# Fitting a minibinder to an IS110-like transposase domain

A tyrosine stands on one of the target's helices, with a valine, a leucine and a cysteine for neighbours. Beside this largely hydrophobic patch runs a strand whose backbone is available for hydrogen bonding. The site belongs to an IS110-like N-terminal domain-containing transposase from Capnocytophaga, and the binder is a 64-residue miniprotein.

Target sequence: MSYVGVDISKDSFVVAFSSASKSKTITYQNDDKGIEKFINTLDKEQHHCVMEATGNYGVNLLYHLCEQEIKVSLINPKQSNFLSKMKLSTAKTDNKDARLLVEYGEKNES

Starting binder: MNLEYRLYKSKKGNQIQIAAFDGNNEVDVMYYDKEKKVLEAYKSSEKHAEELAKRLGVPVEILQ

In silico complex, binder last:
Amino acid sequence: MSYVGVDISKDSFVVAFSSASKSKTITYQNDDKGIEKFINTLDKEQHHCVMEATGNYGVNLLYHLCEQEIKVSLINPKQSNFLSKMKLSTAKTDNKDARLLVEYGEKNES
Amino acid sequence: MNLEYRLYKSKKGNQIQIAAFDGNNEVDVMYYDKEKKVLEAYKSSEKHAEELAKRLGVPVEILQ
């Protein structure tokens, strides 16, 4: 199972694949067209998306992922202490947050 | 309690089924209705549903 970290914002979302280098991310528009482009890169037999439950900006993406039967997990920030501690660091970017969600997914698989 | 929410396509059309897991144990189930924009939950799941609803910015509707 290959994890995909998704960090959602109002107008865009940032994606990190576990198979890519740890500095590599892709940004999509947070609208129907951007979501379709993202989903077209996914394989329901291979990919598992991981997101934090933050605000309502991600609900449309979650609905589309579920309709395409892509596996999706939402995590509570209290459950991911290492993510919370990393967000309190001096360098907070969407790229960094998406990569941390991949690491969370991989650790939970064990 | 550290919960993970796993989302599934619901049999009821415009709903997402949301199962709350404590580790590998499913402890609650609730449903997000996209058209109503509410998180529906039975009374036994109300506390977990209200916590998730707060994070998602949506109201909770208690099912009979």

All structures and outcomes here are a model's predictions, untested by experiment. Each step mutates the current lead, initially the starting binder, and is compared with it.

## Step 1: Y32->D

Y32, on the binder's third strand, rests against target V59. With aspartate there, predicted binding is far weaker. The model cannot place the binder reliably, probably because a short, charged side chain is a poor substitute for a ring covering a hydrophobic valine.

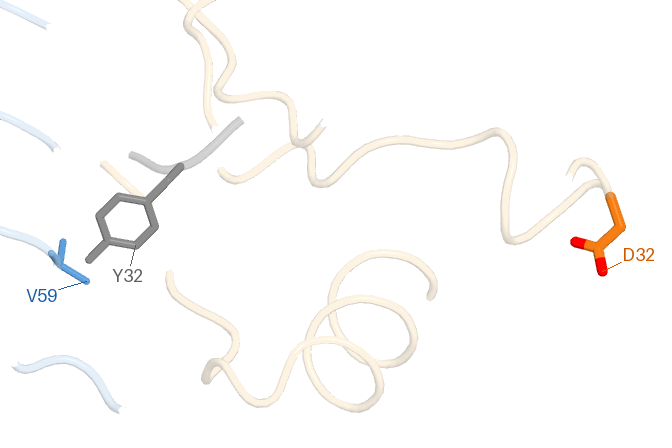
Y32->D overlaid on the earlier pose near V59, with the old side chain gray, the new one orange and target residues blue. The close-ups each come from a single predicted structure, whose polar contacts are dashed; the text counts only contacts that most of the models share.

## Step 2: Y5->E

On the binder's first strand, Y5 touches target L74 and pairs with it through a backbone hydrogen bond. The variant ranks about level, and the lead stays. Glutamate keeps both interactions, while binder L7 gains contact with target V72. A backbone bond needs no particular side chain, which may explain the tolerance.

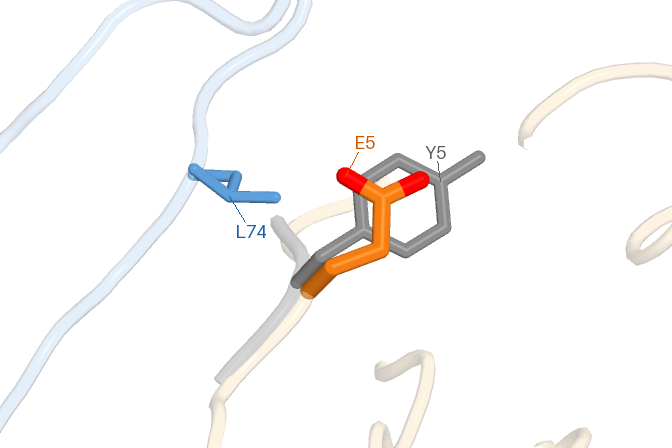
Y5->E beside target L74.

## Step 3: I16->E

I16 reaches from the binder's second strand to target Y63 and C66. This variant is expected to be a much weaker binder, and no dependable binding mode emerges. Pushing a carboxylate into the hydrophobic patch likely strips it of water without offering a partner.

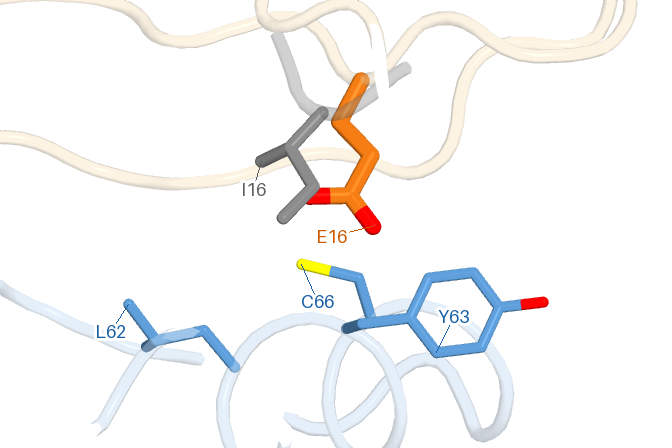
I16->E with target L62, Y63 and C66.

## Step 4: E51->L

E51, in the binder's helix, has no lasting contact with the target. Predicted binding hardly moves, so the mutation is left behind. Leucine finds no regular partner either, and a greasier side chain presumably gains little with nothing to cover.

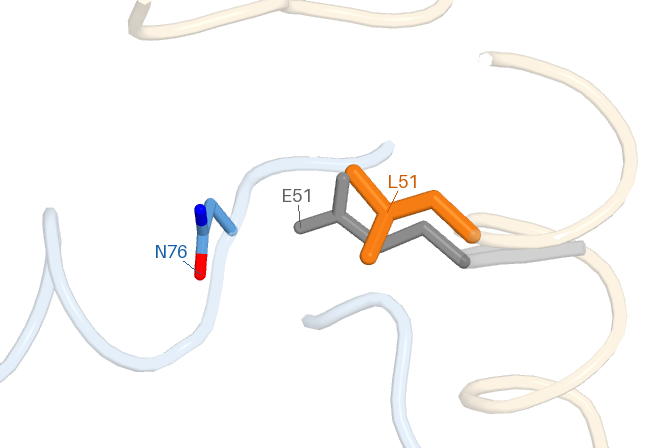
E51->L near target N76.

## Step 5: K9->W, K34->E, L56->E

Binder loop residue K9 grazes target C66, E67 and E69, and K34, in another loop, leans on target Y63. Helix residue L56 bonds to target N56, backbone to backbone.

The variant ranks far lower, with its placement uncertain. Losing two lysines and adding two glutamates could be unfavorable facing a site that includes acidic residues, but the blame cannot be divided.

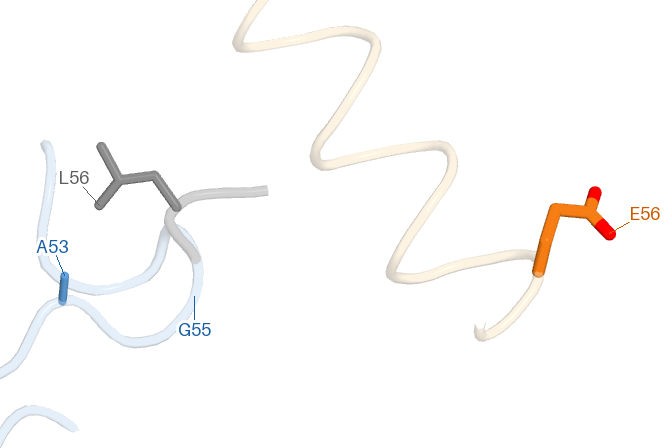
L56->E overlaid on the earlier pose, with target A53 and G55.

## Step 6: K34->G, E51->Y, L56->S

Binder K34 and L56 again give up the side chains described above, while E51 has no regular partner. Predicted binding drops sharply, and the model settles on no clear arrangement. Glycine cannot cover target Y63, and serine removes hydrophobic bulk from the helix. Steps 5 and 6 together suggest that position 34 or 56 matters, without saying which.

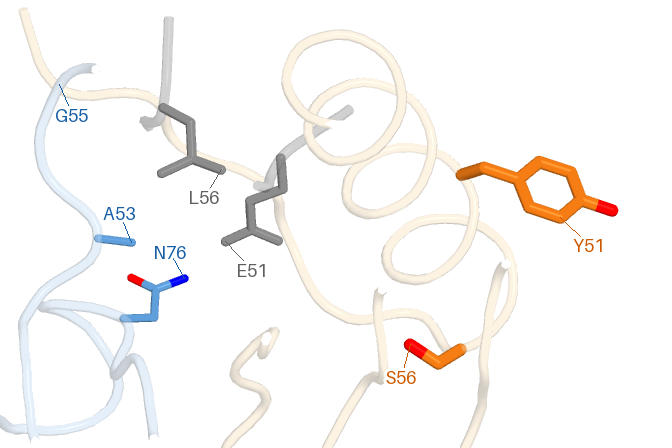
L56->S and E51->Y overlaid on the earlier pose, with target A53, G55 and N76.

## Step 7: Y5->F, Y8->D, R55->L

Binder Y5 pairs with target L74, and Y8 just brushes target C66. In the binder's helix, R55 lies against target A53 and P77 and makes a backbone bond to G55.

The ranking is essentially unchanged, and the lead stands. F5 keeps the backbone bond but loses the packing against L74, and D8 stays marginal. L55 retains A53 and G55 while trading P77 for N76. The surviving backbone bonds may be what matters, though opposing effects could also cancel.

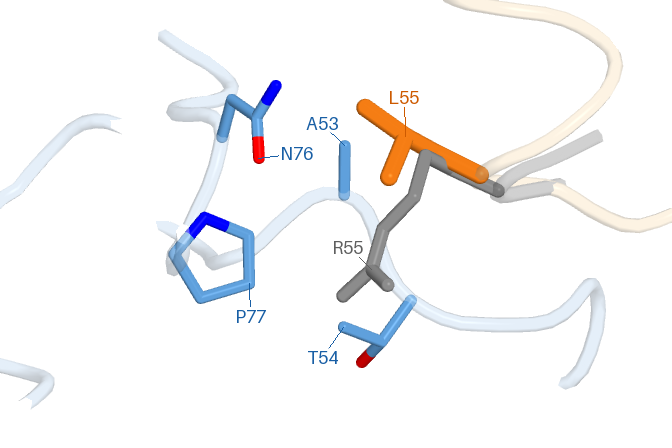
R55->L among target A53, T54, N76 and P77.

## Step 8: E4->F, Y5->L, Y32->V

Binder E4 hydrogen-bonds to target S73, Y5 pairs with target L74, and Y32 covers target V59. Predicted binding is much weaker, and the complex has no reliable geometry. Since position 5 has tolerated other residues, suspicion falls on the lost polar group at 4 or the lost ring at 32.

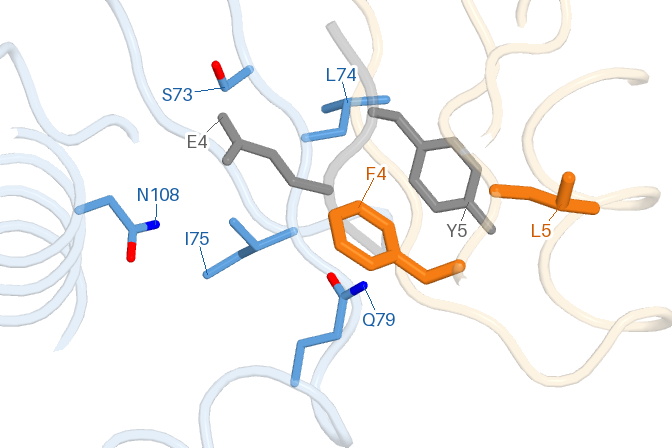
E4->F and Y5->L overlaid on the earlier pose, with target S73, L74, I75 and Q79.

## Step 9: Y8->F, N25->D, H48->T

Binder Y8 skims target C66, while N25 in the third strand and H48 in the helix have no persistent target partners. The variant is expected to bind about as well as the current lead and is set aside. The replacements stay just as peripheral, which likely explains the indifference.

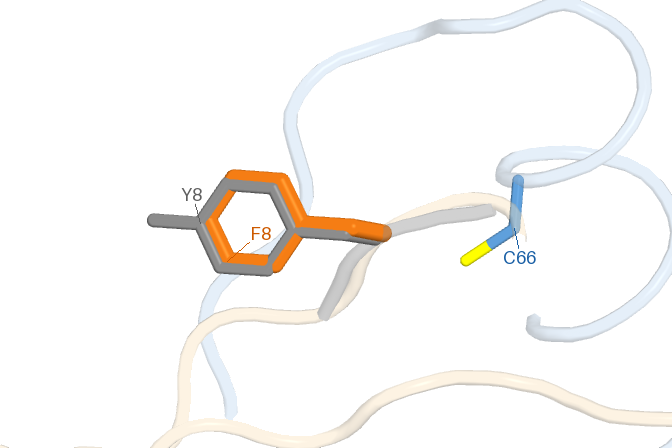
Y8->F near target C66.

## Step 10: Q15->K, R55->L, V58->I

Q15, on the binder's second strand, lightly touches target Y63. Binder R55 meets target A53, G55 and P77, and loop residue V58 has no stable contact.

Predicted binding is stronger, and this becomes the current lead. L55 keeps the arginine's contacts, while K15 and I58 hold none steadily. Leucine plausibly suits the nonpolar alanine and proline, but it also appeared in the neutral step 7, so it cannot take the credit alone.

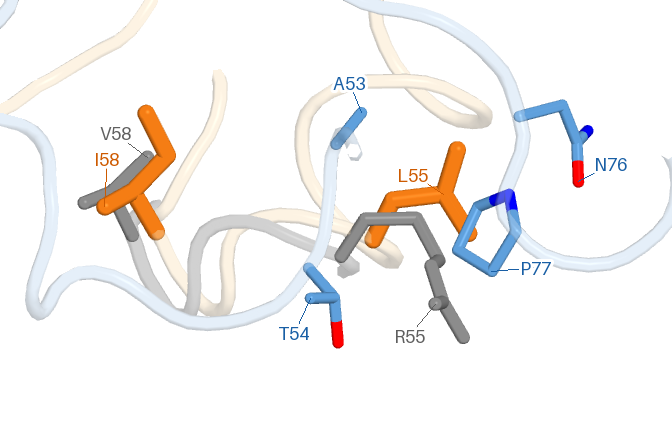
R55->L and V58->I, with target A53, T54, N76 and P77.

## Step 11: L7->M, E51->D, L52->E

Binder L7 nestles among target L62, C66, V72 and L74 and forms a backbone bond with V72. From the binder's helix, E51 grazes target N76 and L52 grazes target A53.

This combination ranks far lower and cannot be docked with confidence. Flexible methionine may fill the hollow less well, or a charge at 52 may disturb the helix's packing.

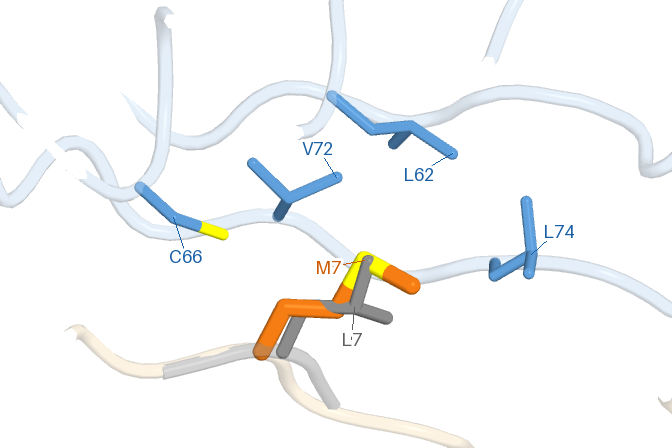
L7->M among target L62, C66, V72 and L74.

## Step 12: A19->H, N25->E, D28->G

A19 lies on the binder's second strand, N25 and D28 on its third, and none consistently reaches the target. The result is expected to be a stronger binder and takes over as the current lead.

The new residues do not engage the target either. Instead, binder M1 meets target Q79, and binder L3 settles against target N76 with a backbone hydrogen bond. A small shift in the sheet might extend the strand pairing, though no single mutation can be credited.

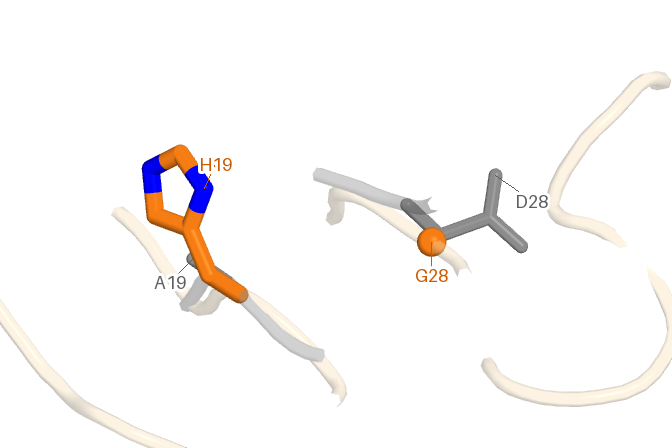
A19->H and D28->G, with no target residue close enough to draw.

## Step 13: G13->P

G13 sits in the loop between the binder's first two strands, without a regular target contact. The variant ranks higher, so proline is carried forward.

P13 also stays off the interface. Binder I16 gains target L62, while binder E4 loses target I75 and binder Y5 loses its hydrogen bond and packing with target N76. Proline restricts the backbone and may steady the turn; the contacts alone do not explain the gain.

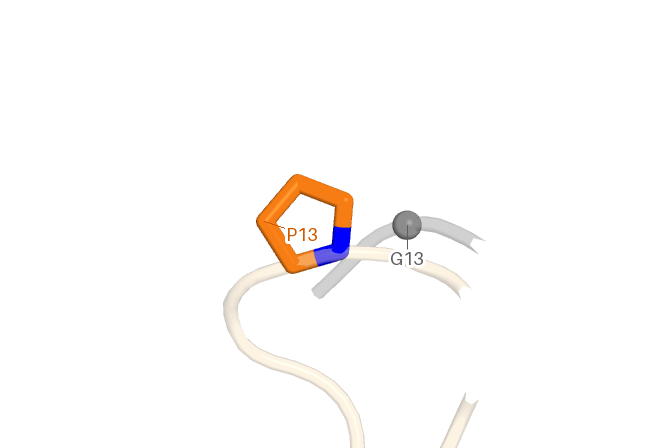
G13->P, with no target residue within drawing range.

## Step 14: L3->R, E4->D, K9->R

Binder L3 has its backbone bond to target N76, E4 bonds to target S73, and K9 rests on target E67. Predicted binding stays much the same, and the lead is retained.

R3 keeps the backbone bond and lies against target N76 and Q79. R9 spreads across target C66, E67 and E69, forming a salt bridge with E69, and binder N2 bonds to target N108. The shorter D4, however, loses S73. Gains and losses may offset each other.

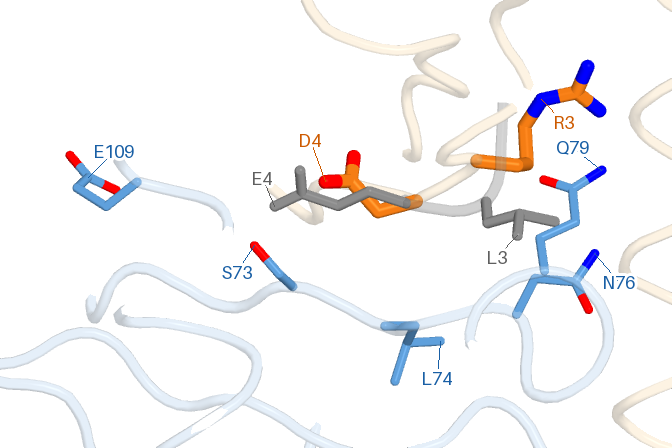
L3->R and E4->D, with target S73, L74, N76 and Q79.

## Step 15: Y8->E

Binder Y8 makes only glancing contact with target C66. The ranking shows no real change, and tyrosine stays. E8 is equally marginal, though binder L56 picks up target G55. This position seems to contribute little through its side chain.

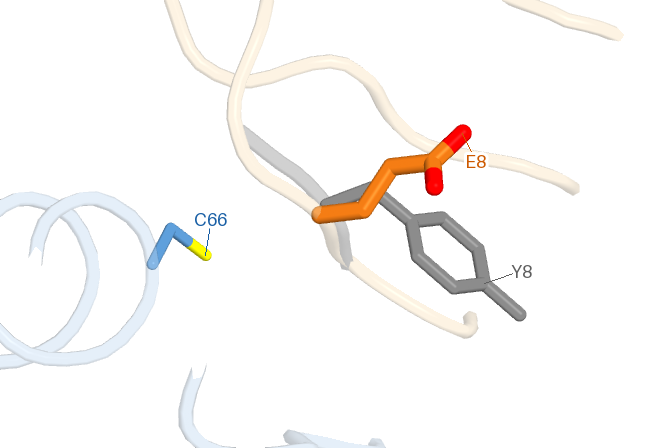
Y8->E near target C66.

## Step 16: Y8->H, K15->Q, L55->R

Binder Y8 and K15 brush target C66 and Y63, respectively, while L55 covers target A53 and P77 and bonds to G55. The last two mutations restore starting residues.

Predicted binding is weaker, and the variant is dropped. H8 and Q15 remain peripheral. R55 keeps G55 and P77 but loses A53, and binder N2 gains target Q79. Given the tolerance at 8, the reversions are the likelier cause, which supports K15, L55 or both.

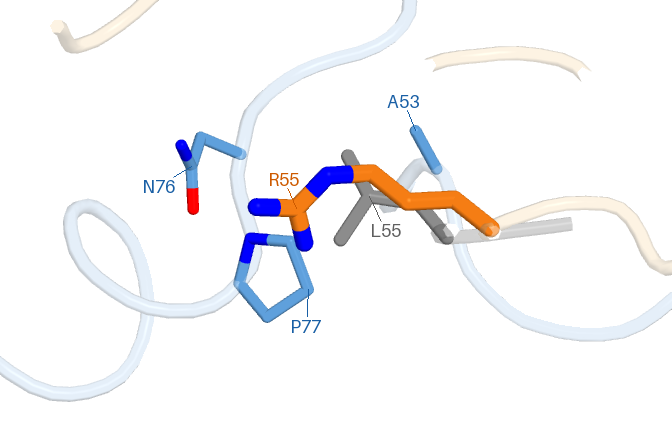
L55->R with target A53, N76 and P77.

## Step 17: R6->V, I16->V, L55->E

On the binder's first strand, R6 skims target V72 and S73. Binder I16 sits against target L62 and Y63, and L55 against target A53 and P77. The variant is expected to be a far weaker binder.

V6 remains marginal, and the smaller V16 exchanges L62 for C66. E55 holds the backbone bond to target G55 but leaves A53 and P77 for N76. Binder L7 loses its packing with target V72. Poorer hydrophobic coverage probably outweighs a new salt bridge between binder K9 and target E69.

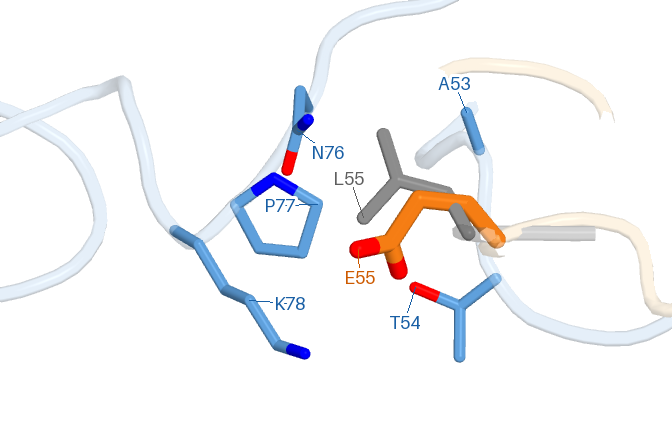
L55->E with target A53, T54, N76, P77 and K78.

## Step 18: L3->F, I16->Q, E51->W

Binder L3 bonds to the backbone of target N76, which E51 only grazes, and I16 touches target L62 and Y63. The ranking falls far below the current lead's.

F3 loses the backbone bond, polar Q16 swaps L62 for C66, and W51 stays marginal. Binder L7 and K9 also lose their packing with target V72 and E67, respectively. Both the strand pairing and the hydrophobic patch appear to suffer, so the cause may be shared.

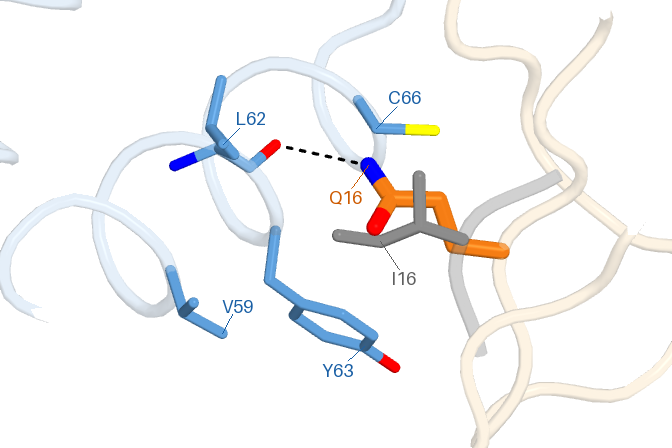
I16->Q with target V59, L62, Y63 and C66.

## What this target wants

The best design is the one from step 13, carrying G13->P, Q15->K, A19->H, N25->E, D28->G, R55->L and V58->I. It ranks far higher than the start, with a confidently predicted interface.

Final binder: MNLEYRLYKSKKPNKIQIHAFDGNEEVGVMYYDKEKKVLEAYKSSEKHAEELAKLLGIPVEILQ

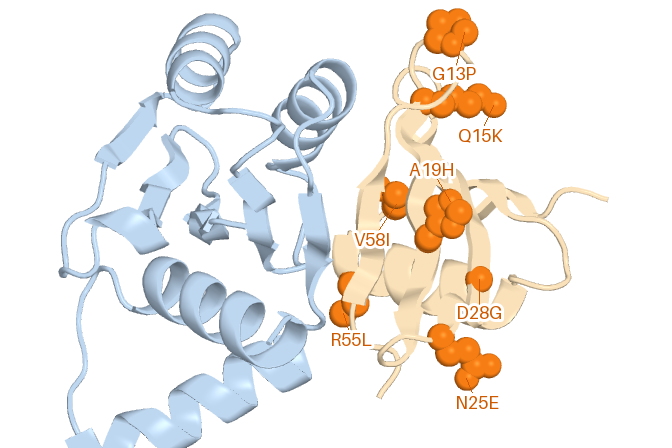
The final complex, with the target pale blue, the binder pale orange and side chains that differ from the start as orange spheres.

The predictions favor a binder strand that pairs with the target's, joining binder positions 3, 5 and 7 to target N76, L74 and V72 through the backbone. Side chains at 5 and 8 can vary. Glutamate at 4 reaches target S73, and a basic residue at 9 suits the acidic E67 and E69, although salt bridges there brought no net gain in the combinations tried.

They also favor nonpolar cover: binder L7 against target L62, V72 and L74, I16 against target L62 and Y63, and the Y32 ring over target V59. Binder K34 lies along target Y63, and leucines at 55 and 56 cover target A53, with L55 also reaching P77. Away from the interface, the predictions favor proline at 13 and the changes at 19, 25 and 28 as a group.

The clearest things to avoid are acidic residues at binder positions 16 and 32, each heavily penalized on its own. Smaller or more polar replacements at 16, 32 and 56, loss of K34 and glutamate at 55 also look risky, though that evidence comes only from combined mutations.